The starting design was a 94-residue minibinder against a DNA/RNA non-specific endonuclease from Bacillaceae. Its first strand paired with a target strand, its helices met an adjoining hydrophobic loop, and its acidic residues reached a target lysine. All structures and binding outcomes here were computed by a model, not measured.

Target: MSYTTIFVPEYFTIPFSLPFKFFSTFTNDHYGRIAKIEASDLKYGEIKRNQYAQSNSGNPDRLLDDDGGHLIATIFKGSGDIDNLVPMNGNLNKGEWKKLENAWADALQNGDQVKVKITPNYKADSLRPETFDIKYKIGEDEWEIRRFDNVYGGKK

Starting design: MKTIHMLRASESELKAAFGDDPEKIGAAMGVVILEGLENDPALAAEAARLGIEAAKELATSDEASFRLGKASVTIRRSKSDDETDVVIKITIEE

Predicted starting complex, target first:
């Protein structure tokens, strides 16, 4: 049984595997807060940051020692826009969070695929996450789970 | 509530698959945009047409935008330190 494409011309067939790959899905909640971001095929490659967006993420609930943290870092082609930014404790961001990103960068440089799912969790109507749930998969390894509190050192 | 789907292909991948043919590239974009809209068959012909129009527009511009069903679609070039990608951003507000 043959199948024709749903699009004209009749002789054009869409390849089984299209070049476009699903990079990420972002959803927000009813307060406009980032509820989830998924990156199914991280890529290594630095894109430009948006300093205005970083400075304004999470206002007015941003704390003095917070960075505008990228959920998916720009070295993985993560968006520099507000849709990928949350207030994140600066020590966590530069410490334990960065260690995890470095592990992903190393895996990509070794030729492994990396998949990441990040869920920021909030209390009440605050725009500042209280915790982060992170799931990731490197190559054919089992899924890994990490949890961070949004505080100095990543753990209360 | 807002959902954003981001799809990406490098210009080198697109050239390898389709050459410089904007009708093939545009049809492929229409297919993946439709997949981002849950393959609604009512949108299939429009997705293909708008994808082809966008691919042709990208020959002279860095961005093309349109609406399809409930979504706003933006297609743009994104440069990184290693290559230029075509990025499709599908924004659905509910």
């Amino acid at each position: 049984m043959s199948y024709t494409t749903i699009f004209v011309p009749e002789y054009f067939t869409i390849p089984f595997s299209l070049p476009f790959k699903f990079f990420s899905t972002f959803t927000n909640d009813h307060y406009g807060r980032i509820a989830k971001i998924e990156a199914s095929d991280l890529k290594y490659g630095e894109i430009k940051r948006n300093q205005y967006a970083q400075s304004n993420s999470g206002n007015p609930d941003r704390l003095l020692d917070d960075d505008g943290g990228h959920l998916i870092a720009t070295i993985f082609k993560g968006s520099g826009d507000i849709d990928n930014l949350v207030p994140m404790n600066g020590n966590l961001n530069k410490g334990e969070w960065k260690k995890l990103e470095n592990a992903w960068a190393d895996a990509l440089q070794n030729g492994d695929q990396v998949k990441v799912k990040i869920t920021p969790n909030y209390k009440a109507d605050s725009l500042r996450p209280e915790t982060f749930d992170i799931k990731y998969k490197i190559g054919e390894d089992e899924w890994e789970i990490r949890r961070f509190d949004n505080v100095y050192g990543g753990k209360k | 509530m807002k959902t954003i789907h981001m799809l990406r292909a490098s210009e080198s991948e697109l050239k390898a698959a389709f050459g410089d043919d904007p009708e093939k590239i545009g049809a492929a974009m229409g297919v993946v945009i439709l997949e981002g809209l849950e393959n609604d068959p009512a949108l299939a012909a429009e997705a293909a047409r708008l994808g082809i129009e966008a691919a042709k527009e990208l020959a002279t511009s860095d961005e093309a935008s349109f609406r399809l069903g409930k979504a706003s679609v933006t297609i743009r070039r994104s440069k990184s330190d290693d290559e230029t990608d075509v990025v499709i951003k599908i924004t659905i507000e509910e």

Residues below are the binder's unless marked as the target's.

Lys2His + His5Thr, both in the first strand, gave a predicted loss. Lys2 had formed a backbone hydrogen bond with target Asn28 and a salt bridge with target Asp83, and histidine kept neither. His5 had packed against target Phe22 and hydrogen-bonded to target Thr25, which the shorter threonine only grazed. The binder shifted and its strand pairing frayed.

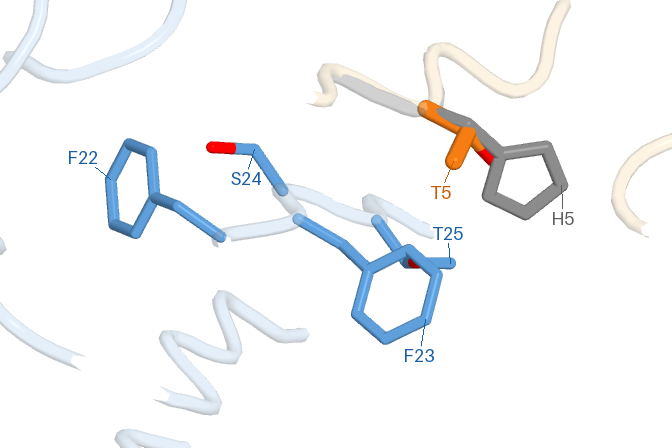
His5Thr beside target Phe22, Phe23, Ser24 and Thr25, with the old side chain gray, the new one orange and the target blue. The close-ups each come from a single predicted structure, whose polar contacts are dashed; the discussion ignores those that don't recur across predictions.

Glu13Ile + Asp85Leu was expected to reduce affinity sharply, and the model could not place the binder reliably. Glu13, in the first helix, had only brushed target Pro19, whereas Asp85, in the fourth strand, had formed a salt bridge with target Lys77. Losing that charge pairing was a plausible but unproven cause.

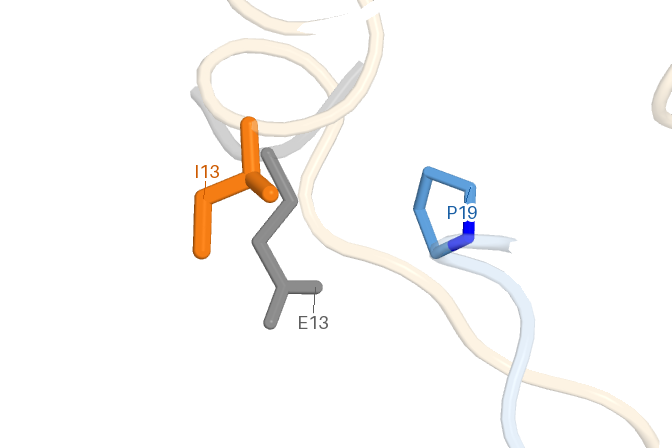
Glu13Ile near target Pro19, with the variant laid onto the earlier pose.

With Lys24Ile + Val86Ala, the modelled interaction got weaker. Position 24, in the second helix, gained only a glancing contact with target Ile14. In the fourth strand, alanine no longer reached target Phe20 as valine had, probably leaving the ring less well enclosed.

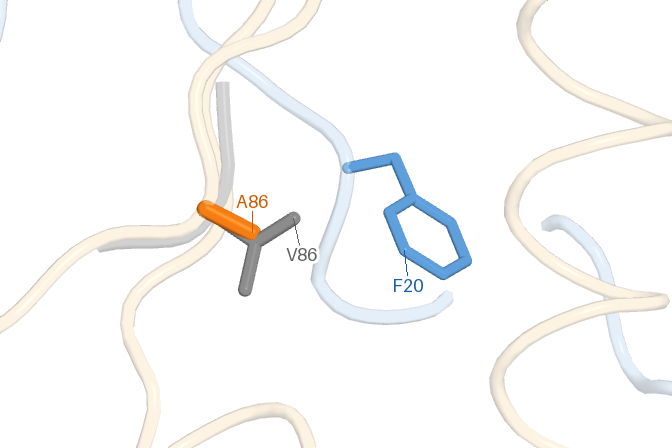
Val86Ala beside target Phe20.

Ala9Phe + Phe18Trp was predicted to be harmful. Ala9, in the first strand, had nestled against target Pro19 and Phe20, and Phe18, in the first helix, against the same proline. Neither larger ring kept these contacts, and Arg8 lost its backbone bond to target Lys21, suggesting crowding.

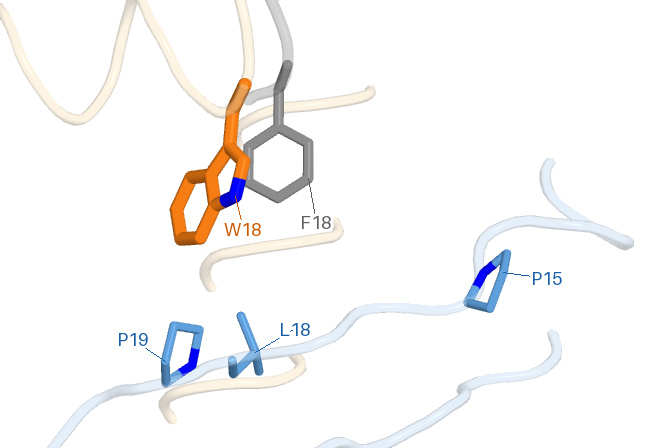
Phe18Trp near target Pro15, Leu18 and Pro19.

Met6Phe + Leu14Val produced a large predicted gain and became the current lead. Phe6 kept the first strand's backbone bonds to target Phe23 and Ser24 and took over from Ile4 in packing against target Phe26 and Asp83. In the first helix, Val14 retained target Phe20 but let go of target Pro19. The new aromatic packing may have explained the gain, although neither mutation was tested alone.

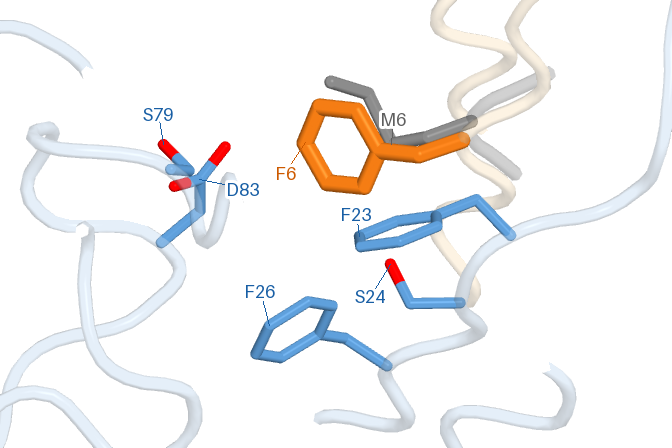
Met6Phe among target Phe23, Ser24, Phe26, Ser79 and Asp83.

Leu7Met + Ala28Leu was expected to be a much weaker binder. Methionine matched leucine's first-strand contacts with target Lys21 and Phe22. In the second helix, Ala28 had lightly touched target Ile14, Leu18 and Phe20, while leucine merely skimmed target Phe12. These small changes did not account for the size of the loss.

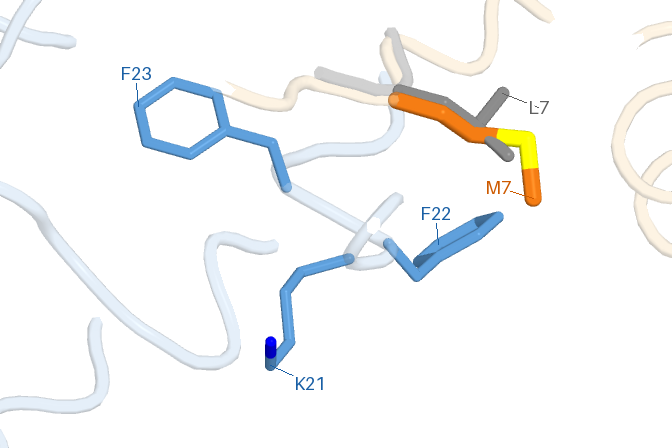
Leu7Met beside target Lys21, Phe22 and Phe23.

A predicted loss followed Met29Leu + Ser80Ala. Position 29, in the second helix, still packed against target Phe20. Ser80, in the third strand, had rested on target Gly45, but alanine made only faint contacts there, perhaps loosening the fit to that loop.

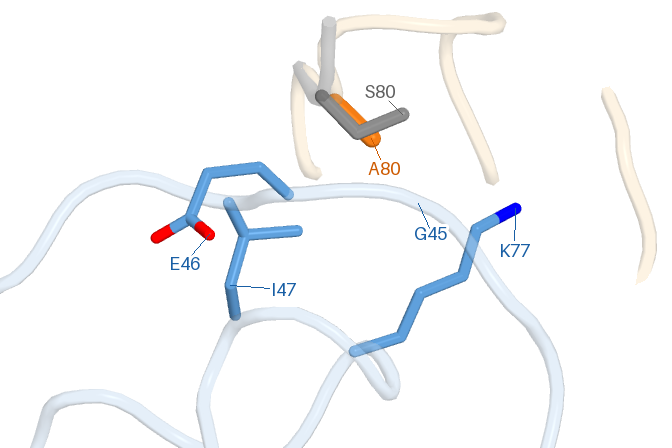
Ser80Ala near target Gly45, Glu46, Ile47 and Lys77.

Leu7Met + Glu83Asp also weakened the modelled interaction. Met7 again preserved leucine's contacts. In the fourth strand, the shorter aspartate lost glutamate's marginal contact with target Lys77, and Phe6 parted from target Asp83. The milder loss suggested that Ala28Leu had contributed to the earlier, steeper one.

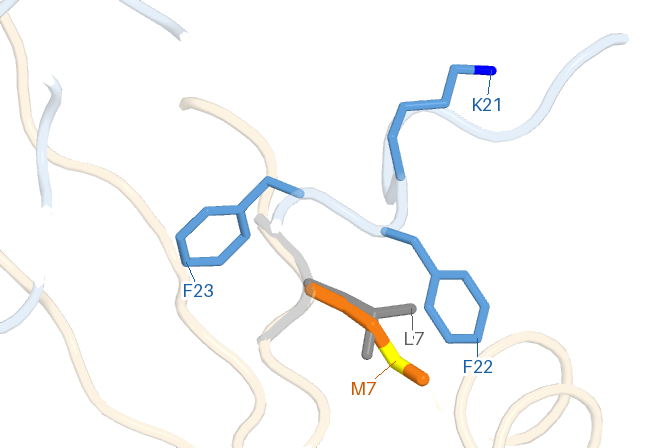
Leu7Met with target Lys21, Phe22 and Phe23.

Arg8Ala + Val31Ile was expected to reduce affinity. Ala8 kept the first strand's backbone bond to target Lys21, but could not replace arginine's packing against target Lys77 or its hydrogen bond to that residue's backbone. In the second helix, Ile31 held target Leu18 but lost target Ile14.

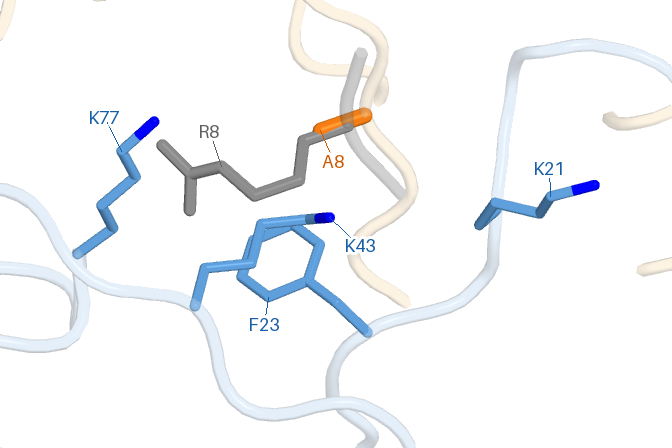
Arg8Ala near target Lys21, Phe23, Lys43 and Lys77.

His5Asn + Ala28Ile was predicted to be very harmful. Asparagine still touched target Phe22 and hydrogen-bonded to target Thr25, though it packed less extensively than histidine. Ile28 only grazed target Leu18, while Val31 lost that leucine and Ala17 lost target Pro19. With Ala28Leu, this suggested that bulk at position 28 disturbed the seating of the helices.

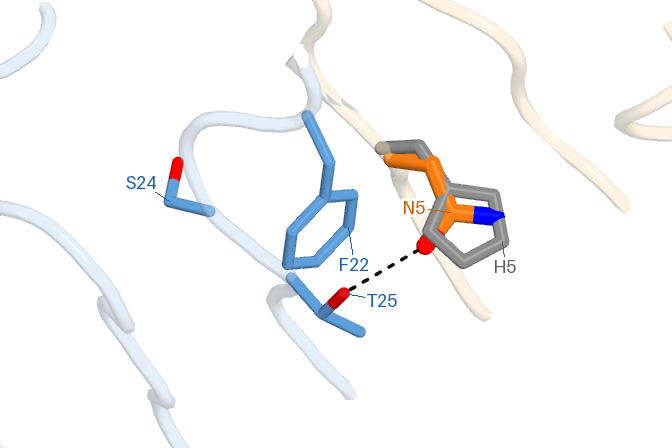
His5Asn beside target Phe22, Ser24 and Thr25.

Ile4Val + Ser80Phe was expected to be a weaker binder. Val4 preserved the first strand's backbone bond to target Phe26. Phe80 extended serine's reach to target Ile47 and Lys77, but neighbouring Asp81 lost its hydrogen bonds to the backbone of target Glu46, as if the ring had pushed the loops apart.

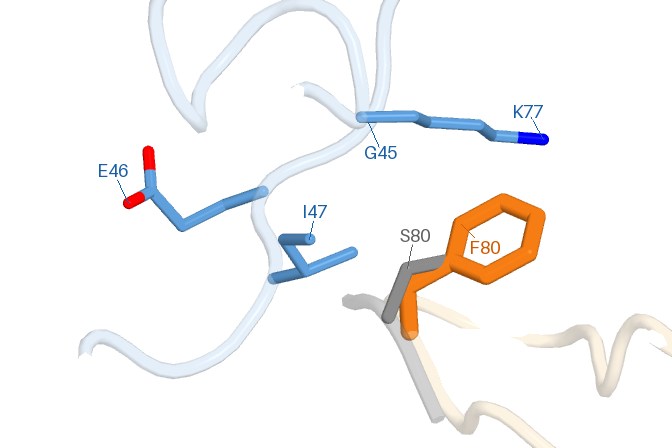
Ser80Phe among target Gly45, Glu46, Ile47 and Lys77.

For Ile4Tyr + Ser80Arg, the predicted loss was large. Tyr4 kept the backbone bond and added packing against target Phe26. Arg80, however, left target Gly45 and brought a positive charge close to target Lys77, and Asp81 again lost its backbone pairing with target Glu46. Repulsion may have compounded the cost of bulk.

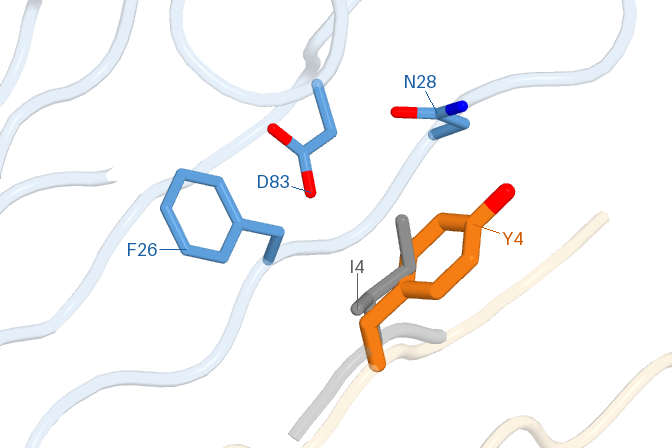
Ile4Tyr near target Phe26, Asn28 and Asp83.

Leu7Ala + Ala17Met was expected to enhance affinity, and both mutations joined the current lead. Ala7 gave up target Lys21 but kept target Phe22, while Met17, in the first helix, offered target Pro19 a longer nonpolar side chain. Phe6 exchanged target Asp83 for packing against target Phe23 and Ser24, and Arg8 left target Lys77. The smaller residue at position 7 may have let the paired strands settle differently.

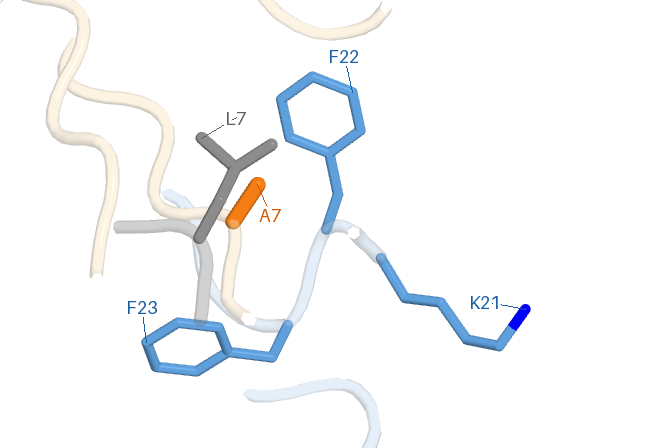
Leu7Ala beside target Lys21, Phe22 and Phe23.

The modelled interaction got stronger with Ile4Thr + Phe18Tyr, which became the current lead. Threonine, a good strand former, kept the backbone bond to target Phe26 but shed isoleucine's packing there. Tyr18 lay against target Pro19 as phenylalanine had. The contacts offered no clear reason for the gain.

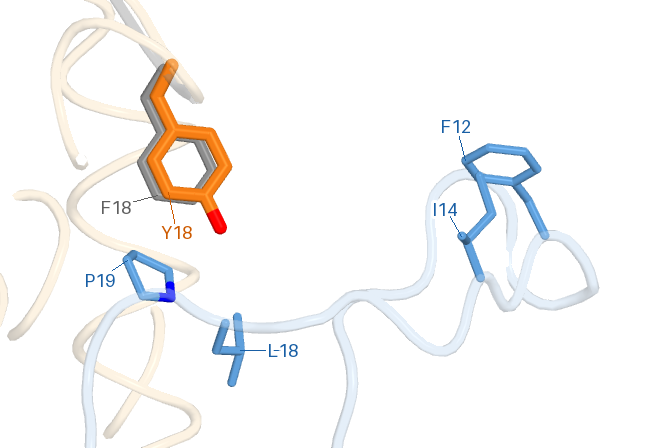
Phe18Tyr near target Phe12, Ile14, Leu18 and Pro19.

Lys2Ser + Val32Tyr brought a steep predicted loss. Ser2 kept the backbone bond to target Asn28 but not lysine's packing against it. In the second helix, Val32 had touched target Phe20 and Phe22, whereas tyrosine met only the former. His5 also lost target Phe22, suggesting that the ring fitted this hydrophobic patch poorly.

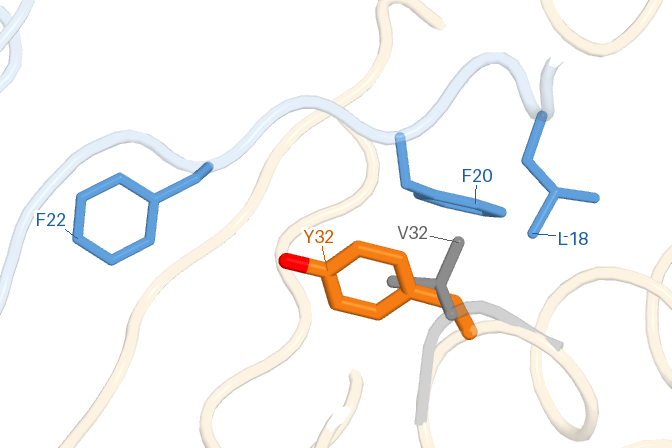
Val32Tyr beside target Leu18, Phe20 and Phe22.

The best design overall carried Ile4Thr + Met6Phe + Leu7Ala + Leu14Val + Ala17Met + Phe18Tyr. It had a confidently modelled interface and was predicted to bind far more strongly than the start.

Final design: MKTTHFARASESEVKAMYGDDPEKIGAAMGVVILEGLENDPALAAEAARLGIEAAKELATSDEASFRLGKASVTIRRSKSDDETDVVIKITIEE

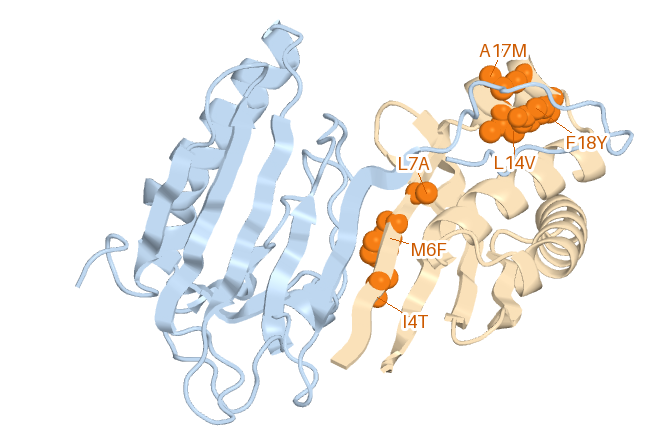
The final complex, with the target pale blue, the binder pale orange and side chains that differ from the start as orange spheres.

Overall, the predictions favored a binder strand paired along target Lys21 to Asn28, with long basic residues at positions 2 and 8, histidine at 5, an aromatic ring at 6, and small residues at 4, 7 and 9. They favored Met17 and Tyr18 against target Pro19, and compact aliphatic side chains at 14, 32 and 86 around target Phe20. Serine at 80 suited the backbone pairing of Asp81 with target Glu46, and acidic residues at 82, 83 and 85 complemented target Lys77. They disfavored bulk at 9, 28, 32 and 80, tryptophan at 18, and added positive or lost negative charge near target Lys77. Because every mutation was tested in a pair, these preferences for individual positions remained inferences.